A protein surface that mixes oily and charged side chains asks two things of an antibody: cover the nonpolar atoms closely, and give any charge it buries a substitute for the water it displaces. The site here, on a Streptomyces peptidoglycan hydrolase-like protein with a peptidoglycan-binding domain, is such a surface, with leucines and alanines among arginines and aspartates on helices and adjoining loops.

Target sequence: MLRRGDTGPEVTELQLRLRQLNLYGDRIDGTYTRPVEDAVRAYQLARGILTDPLGEYGPATRKTLESETRKP

Starting antibody Fv: VH: EVQLVQSGAEVKKPGESLKISCKGSGYTFTSYFIGWVRQMPGKGLEWMGIINPGDSNTRYSPSFQGQVTISADKSITTAYLQWSSLKASDTAMYYCARNDFTLTEQKVALWGQGTLVTVSS VL: DIVMTQTPLSSPVTLGQPASISCRSSQSLLLLGRINLLSWLQQRPGQPPRLLIYEASNRASGVPDRFSGSGAGTDFTLKISRVEAEDVGVYYCMQMFDLPHTFGGGTKVEIK

Structure prediction before any mutation:
Amino acid sequence: MLRRGDTGPEVTELQLRLRQLNLYGDRIDGTYTRPVEDAVRAYQLARGILTDPLGEYGPATRKTLESETRKP
Amino acid sequence: EVQLVQSGAEVKKPGESLKISCKGSGYTFTSYFIGWVRQMPGKGLEWMGIINPGDSNTRYSPSFQGQVTISADKSITTAYLQWSSLKASDTAMYYCARNDFTLTEQKVALWGQGTLVTVSS
Amino acid sequence: DIVMTQTPLSSPVTLGQPASISCRSSQSLLLLGRINLLSWLQQRPGQPPRLLIYEASNRASGVPDRFSGSGAGTDFTLKISRVEAEDVGVYYCMQMFDLPHTFGGGTKVEIK
Repeated sequence: MLRRGDTGPEVTELQLRLRQLNLYGDRIDGTYTRPVEDAVRAYQLARGILTDPLGEYGPATRKTLESETRKP
Repeated sequence: EVQLVQSGAEVKKPGESLKISCKGSGYTFTSYFIGWVRQMPGKGLEWMGIINPGDSNTRYSPSFQGQVTISADKSITTAYLQWSSLKASDTAMYYCARNDFTLTEQKVALWGQGTLVTVSS
Repeated sequence: DIVMTQTPLSSPVTLGQPASISCRSSQSLLLLGRINLLSWLQQRPGQPPRLLIYEASNRASGVPDRFSGSGAGTDFTLKISRVEAEDVGVYYCMQMFDLPHTFGGGTKVEIK
């Protein structure tokens, strides 16, 4: 589970995967900022993901995002 | 044609159970959320909850959590709103609506015609 | 929950004159720095709600151009440039940014 304020290589990977879908266009810096939270929220709504909190990168969101993006 | 068609009006007594339906047609039912909205007589719109018919996962407004059950049967492209024990305060018009969320566009363009539920002794 | 505050409660309008309805949210509805997740709905007497405007400013299919939406973030406006008899009804704003979705309290537009 990743959320606003988290940092590290998992956030870097998330940012790169969200960029592949044109949902994230800010710095790839490994920081879970408001733009990352917005992109995760938008993705969850567009894919019908209700099991993770909106704006937080949980197991269901990760599984779906990884299935439709390439590992960076 | 793309439409949501709801079951007919209901007249019930307090304590009775009820299940009303919302049938989607003309589109891929499992690709969109179905939401339920209450409108009490002379009052505004209240969002009750939402379901993903593809996996049956639901989220409820806190005001309705534990008060109703939202479900779907994707084999007949139908969503449901259900009470185990009706109260007089459940007297209202109930609408279903399709949430059209894509990566590029978010709108609620498709509404059912409404189901009037009257609960009186 | 995001609170939606809508004014006025009632808007009696002379035929052919403009109407303006305000909606304010308790937090920003702006997604990705550019998409305002705010819709305007019309409910004519005895009818279900109908989508007028989505994403703050986009007219839904079949909606006349006398309806326009504007605003961003927390402050939004629906305008009807020239009110017609068929525009009588109650208008609601609805936020779709977070769950639960929430509505404004409604504005009744009526002919005086």

Nothing here is measured in the lab; all structures and outcomes are computed predictions. Residues are numbered sequentially along each chain, not by an antibody convention.

## Heavy-chain Leu103 to Asp

True or false: does changing heavy-chain Leu103 to Asp strengthen binding?

Result: False; predicted binding is essentially unchanged. In CDR-H3, leucine rests against the target's Leu23, Ala46 and Arg47, while aspartate only grazes the last two. That packing seems to contribute little, or its loss is somehow offset. The starting design stays in place.

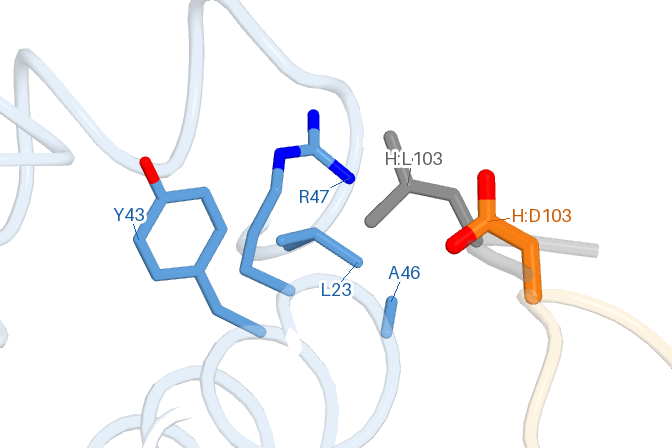
Heavy-chain Leu103 to Asp, with the old side chain in gray, the new one in orange, and target Leu23, Tyr43, Ala46 and Arg47 in blue. Here and below, any dashes link polar atoms that lie close in one sampled model; some don't hold up in repeat predictions, and the text doesn't count them.

## Light-chain Leu99 to Tyr

Could changing light-chain Leu99 to Tyr weaken the interaction?

Result: Unlikely; it is predicted to strengthen it greatly. Leucine at this CDR-L3 position meets only target Leu54, whereas tyrosine reaches Leu50 too, probably covering the oily loop more fully. Elsewhere, heavy-chain Phe33 trades target Leu50 for Arg47, heavy-chain Arg59 gains a hydrogen bond to the backbone of target Asp52, and light-chain Leu32 picks up target Ala42. This variant becomes the best design so far.

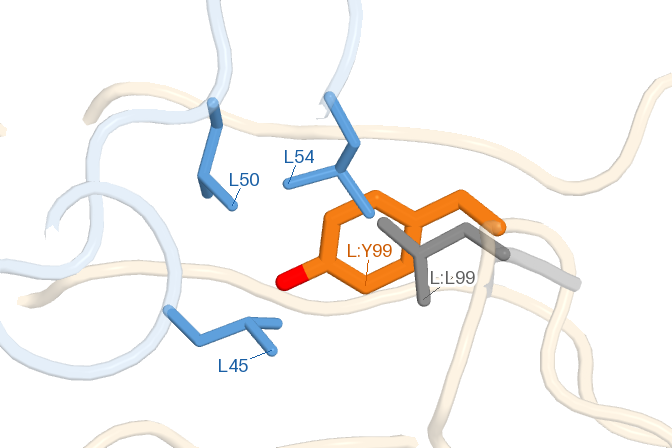
Light-chain Leu99 to Tyr, beside target Leu45, Leu50 and Leu54.

## Light-chain Phe97 to Gln

Would light-chain Phe97 to Gln be a step backward?

Result: Yes, modelled binding worsens sharply. This CDR-L3 residue holds target Arg41 in two ways, hydrogen bonding through its own backbone and pressing its side chain against the arginine. Glutamine keeps the bond but loses the packing, which suggests that the ring matters. Phenylalanine stays.

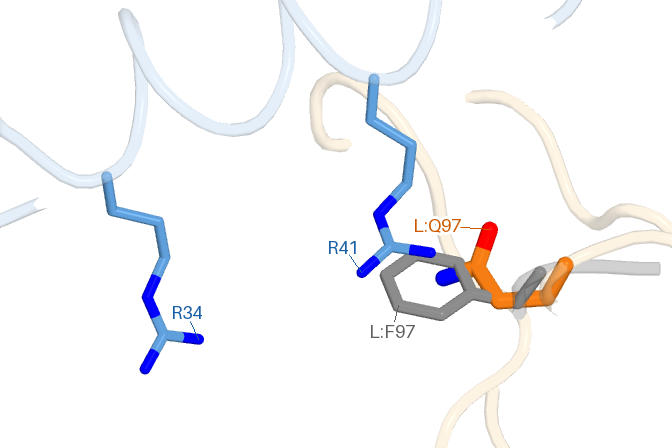
Light-chain Phe97 to Gln, with target Arg34 and Arg41.

## Light-chain Asp98 to Asn

Does binding rise after changing light-chain Asp98 to Asn?

Result: No, it is predicted to fall. The aspartate, also in CDR-L3, forms a salt bridge with target Arg41. Asparagine has nearly the same shape and still makes a hydrogen bond there, so the missing negative charge is the likely cost. The change is dropped.

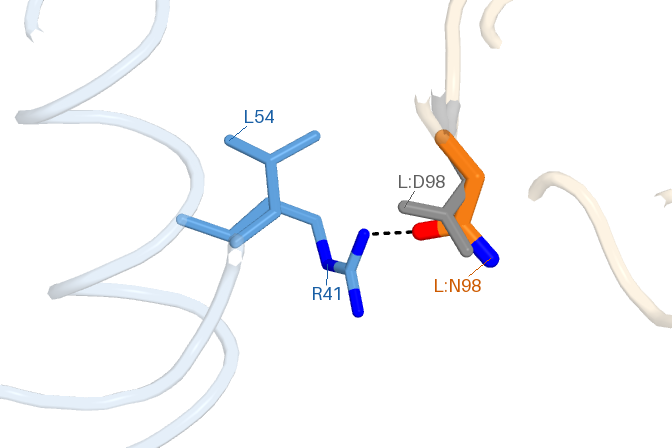
Light-chain Asp98 to Asn, with target Arg41 and Leu54.

## Light-chain Tyr99 to Val

Is binding lost with light-chain Tyr99 to Val?

Result: Yes, computed binding declines. Valine still touches target Leu54 but falls short of Leu50. Heavy-chain Phe33 returns from target Arg47 to Leu50, and heavy-chain Arg59 loses its bond to the backbone of target Asp52. Being oily is apparently not enough without reach, and tyrosine is kept.

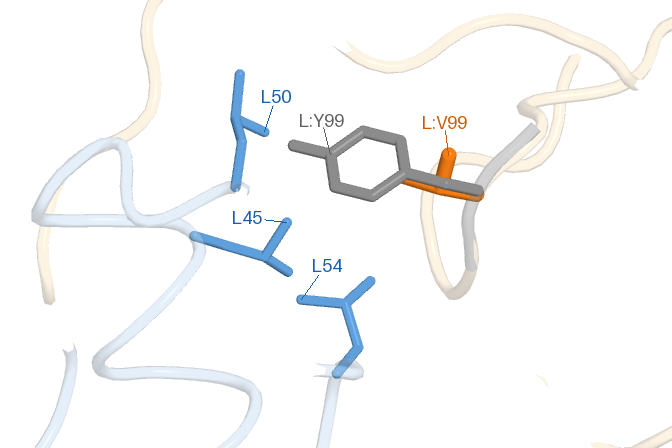
Light-chain Tyr99 to Val, beside target Leu45, Leu50 and Leu54.

## Light-chain Asp98 to Gln

True or false: does light-chain Asp98 to Gln tighten binding?

Result: False; binding is expected to get much weaker. The salt bridge disappears, and glutamine only brushes target Arg41 and Leu54. Unlike asparagine, this longer amide makes no hydrogen bond to the arginine, perhaps because its extra carbon puts it out of position. Aspartate remains.

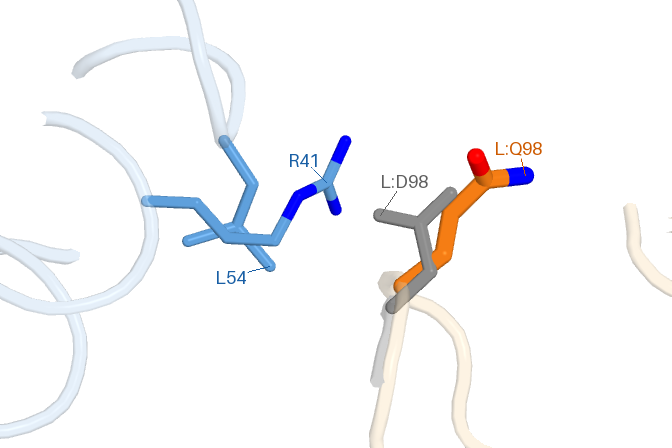
Light-chain Asp98 to Gln, with target Arg41 and Leu54.

## Light-chain Phe97 to Ala

Could light-chain Phe97 to Ala loosen the hold on the target?

Result: Yes, the prediction is a far weaker hold. As with glutamine, the backbone hydrogen bond to target Arg41 survives while the packing goes, again pointing to the ring. Light-chain Leu31 also slips off target Asp38, and a new contact between light-chain Tyr99 and target Leu45 does not make up the difference. The change is set aside.

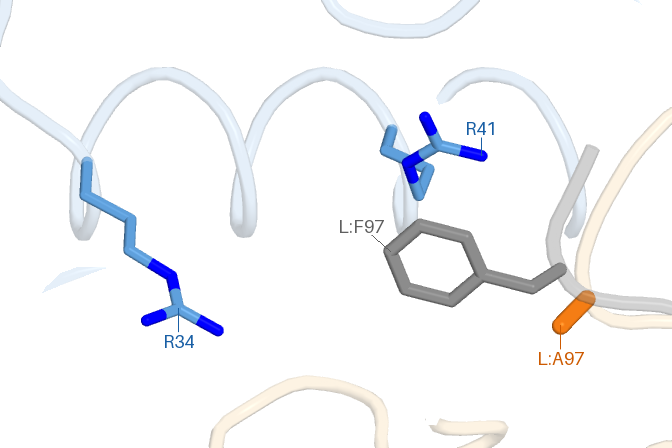
Light-chain Phe97 to Ala, with target Arg34 and Arg41.

## Light-chain Leu31 to Phe

Would light-chain Leu31 to Phe set this binder back?

Result: Yes, predicted binding worsens greatly. In CDR-L1, leucine lies against Asp38, Arg41 and Ala42 of a target helix. Phenylalanine touches the same residues, and light-chain Tyr99 gains target Leu45, but the backbone of light-chain Leu32 loses its hydrogen bond to target Asp38. The bulkier ring may nudge the antibody loop out of place. Leucine is retained.

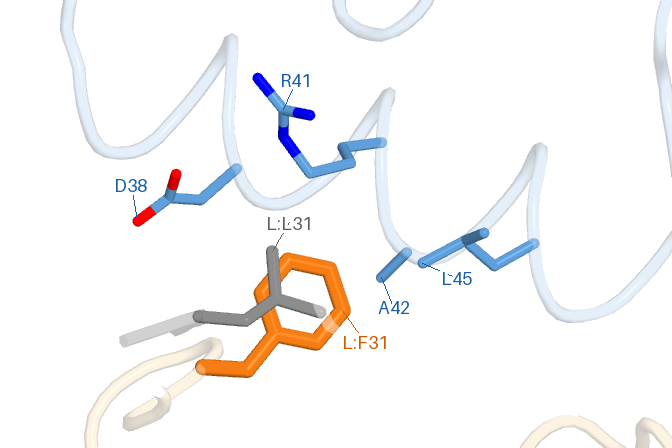
Light-chain Leu31 to Phe, near target Asp38, Arg41, Ala42 and Leu45.

## Light-chain Leu31 to Tyr

Does affinity go up with light-chain Leu31 to Tyr?

Result: No, computed affinity falls steeply. The prediction gives no reliable placement for this variant, so there are no new contacts to compare with leucine's. Crowding against the helix would fit the phenylalanine result, but that is a guess. The best design so far is unchanged.

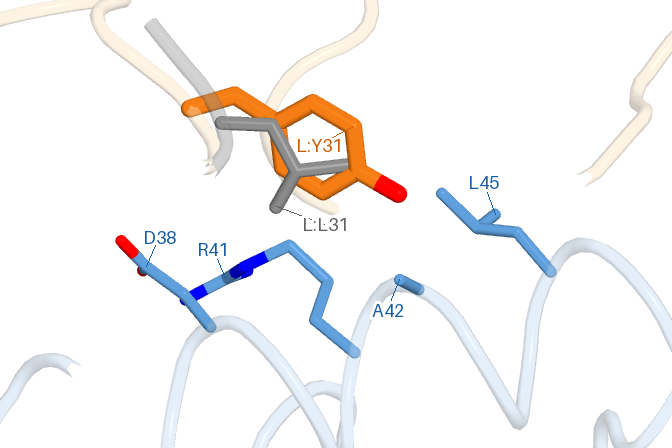
Light-chain Leu31 to Tyr, with target Asp38, Arg41, Ala42 and Leu45.

## Light-chain Asp98 to Arg

Does binding suffer with light-chain Asp98 to Arg?

Result: Yes, it declines severely in the model. The salt bridge gives way to a positive charge close to target Arg41, probably turning attraction into repulsion. Heavy-chain Arg59 also loses its packing against target Leu50. Aspartate keeps its place.

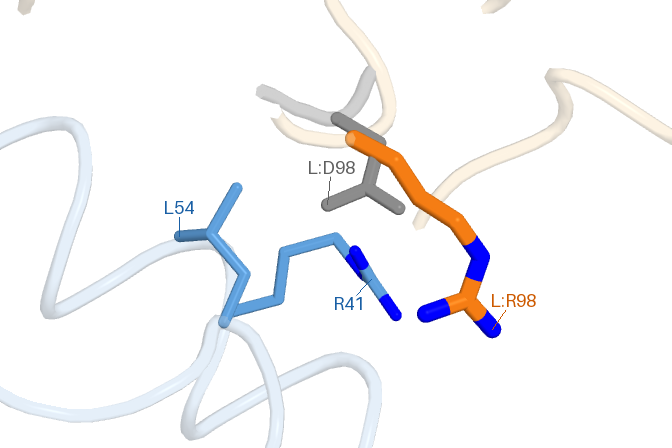
Light-chain Asp98 to Arg, with target Arg41 and Leu54.

## Light-chain Leu31 to Gln

True or false: does light-chain Leu31 to Gln improve binding?

Result: False; predicted binding is far weaker. Glutamine still lies against target Arg41 and Ala42, and swaps packing on Asp38 for a hydrogen bond to its backbone. However, light-chain Leu32 loses its own backbone bond to that aspartate, and heavy-chain Arg59 comes away from target Leu50. The new bond may not repay these losses and the cost of burying a polar group. Leucine stays.

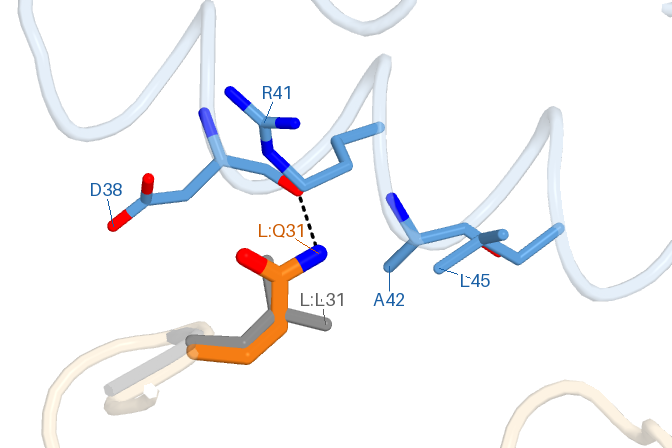
Light-chain Leu31 to Gln, near target Asp38, Arg41, Ala42 and Leu45.

## Light-chain Leu31 to Trp

Could light-chain Leu31 to Trp weaken the interaction?

Result: Yes, it is expected to weaken it drastically. As with tyrosine, the modelled arrangement is too uncertain for contacts to explain the result. Every aromatic tried here fares poorly, which suggests a space that fits leucine and little more. Tryptophan is not kept.

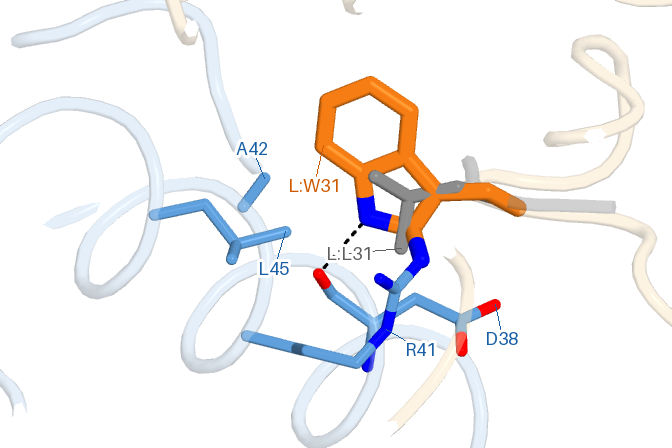
Light-chain Leu31 to Trp, with target Asp38, Arg41, Ala42 and Leu45.

## Light-chain Asp98 to Tyr

Would light-chain Asp98 to Tyr be a step backward?

Result: Yes, a long one for predicted binding. Tyrosine gives up the salt bridge and merely skims target Arg41 and Leu54. Heavy-chain Phe33 also loses target Arg47, and heavy-chain Arg59 loses target Leu50. Bulk appears to be no substitute for negative charge, so aspartate remains.

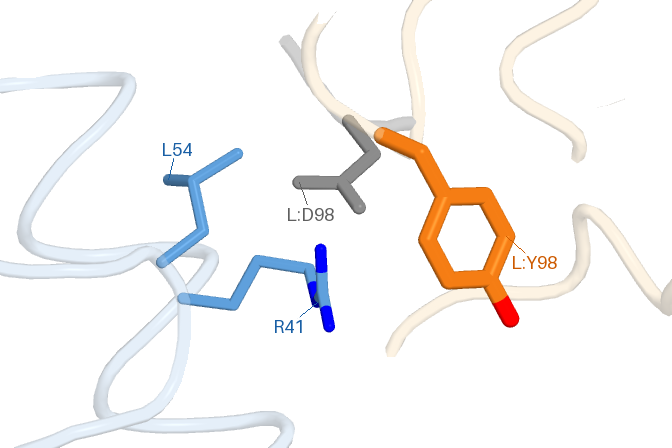
Light-chain Asp98 to Tyr, with target Arg41 and Leu54.

## Heavy-chain Phe33 to Pro

Does binding rise after changing heavy-chain Phe33 to Pro?

Result: Yes, it is predicted to rise. Phenylalanine in CDR-H1 leans on target Arg47 and Gly48, while proline hardly reaches Gly48, and heavy-chain Arg59 stops packing against target Leu50. These contacts do not explain the gain, though proline may steady the loop by restricting its backbone. The change joins light-chain Tyr99 in the best design so far.

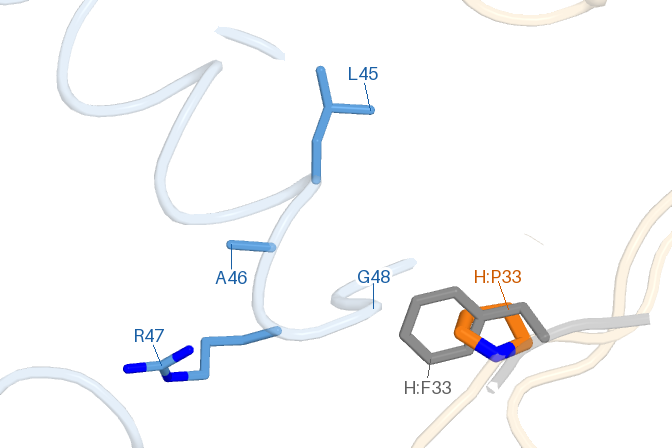
Heavy-chain Phe33 to Pro, with target Leu45, Ala46, Arg47 and Gly48.

## Heavy-chain Phe101 to Met

Is binding lost with heavy-chain Phe101 to Met?

Result: No, modelled binding is preserved. Phenylalanine in CDR-H3 sits against target Leu45, and flexible methionine touches both Leu45 and Ala46. Either nonpolar side chain seems to serve, and with no clear advantage from the added contact, phenylalanine stays.

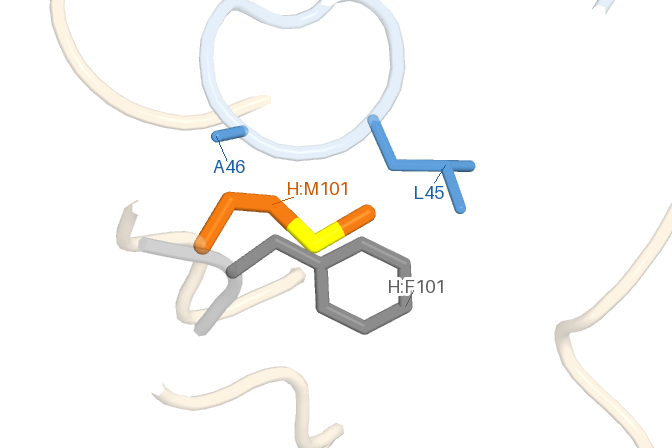
Heavy-chain Phe101 to Met, beside target Leu45 and Ala46.

## Heavy-chain Gln106 to Phe

True or false: does heavy-chain Gln106 to Phe strengthen binding?

Result: True, predicted binding improves. Glutamine at this CDR-H3 position has no lasting contact with the target. Phenylalanine settles onto target Ala42 and Leu45, and light-chain Tyr99 now meets that leucine too. The ring probably helps by shielding a nonpolar stretch of helix from water. This change is carried forward.

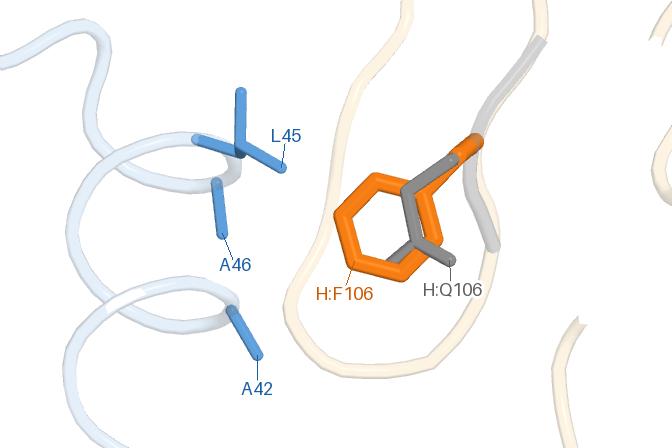
Heavy-chain Gln106 to Phe, beside target Ala42, Leu45 and Ala46.

## Light-chain Leu32 to Asp

Could light-chain Leu32 to Asp weaken the interaction?

Result: Unlikely; it is expected to stay similar. This CDR-L1 residue keeps its backbone hydrogen bond to target Asp38, but gives up packing on Asp38, Ala39 and Ala42 and brings a like charge near Asp38. Meanwhile, heavy-chain Leu103 gains contact with target Leu23. The backbone may matter more than the side chain here. The change is not adopted.

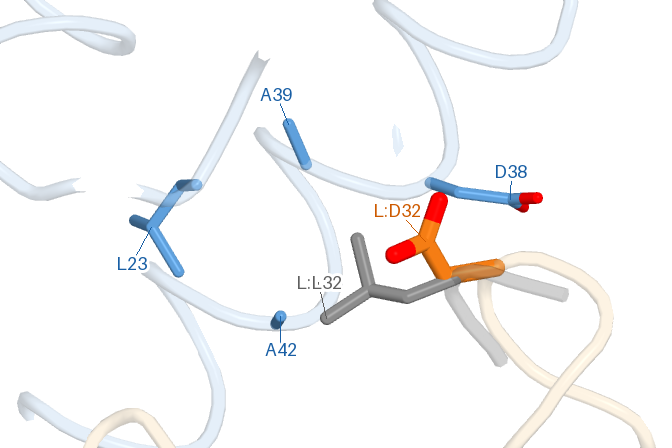
Light-chain Leu32 to Asp, with target Leu23, Asp38, Ala39 and Ala42.

## The best design overall

The best design combines light-chain Leu99 to Tyr, heavy-chain Phe33 to Pro and heavy-chain Gln106 to Phe. It is predicted to bind far better than the starting antibody, and its interface is modelled with confidence.

Final sequence: VH: EVQLVQSGAEVKKPGESLKISCKGSGYTFTSYPIGWVRQMPGKGLEWMGIINPGDSNTRYSPSFQGQVTISADKSITTAYLQWSSLKASDTAMYYCARNDFTLTEFKVALWGQGTLVTVSS VL: DIVMTQTPLSSPVTLGQPASISCRSSQSLLLLGRINLLSWLQQRPGQPPRLLIYEASNRASGVPDRFSGSGAGTDFTLKISRVEAEDVGVYYCMQMFDYPHTFGGGTKVEIK

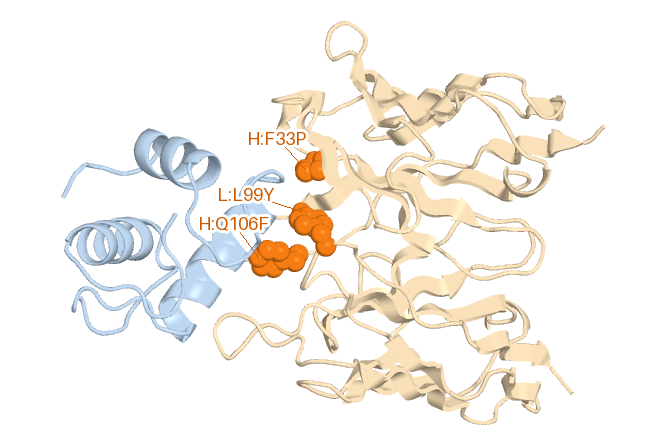
The whole final complex, with the target in pale blue, the antibody in pale orange, and side chains that differ from the start as orange spheres.

## What this target wants

The predictions favor a closely fitted light chain around target Arg41: a negative charge at light-chain Asp98, a ring at Phe97, and a medium-sized aliphatic side chain at Leu31. They also favor aromatic cover for the target's nonpolar surface, with light-chain Tyr99 spanning target Leu45, Leu50 and Leu54, and heavy-chain Phe106 over target Ala42 and Leu45. Proline is preferred to phenylalanine at heavy-chain position 33, for reasons that remain unclear.

There is more freedom at heavy-chain position 101, which accepts methionine, and at heavy-chain 103 and light-chain 32, which each tolerate aspartate. The changes the predictions warn against all lie in the light chain: removing or reversing the charge at 98, giving up the ring at 97, shortening the side chain at 99, and placing an aromatic or a polar amide at 31.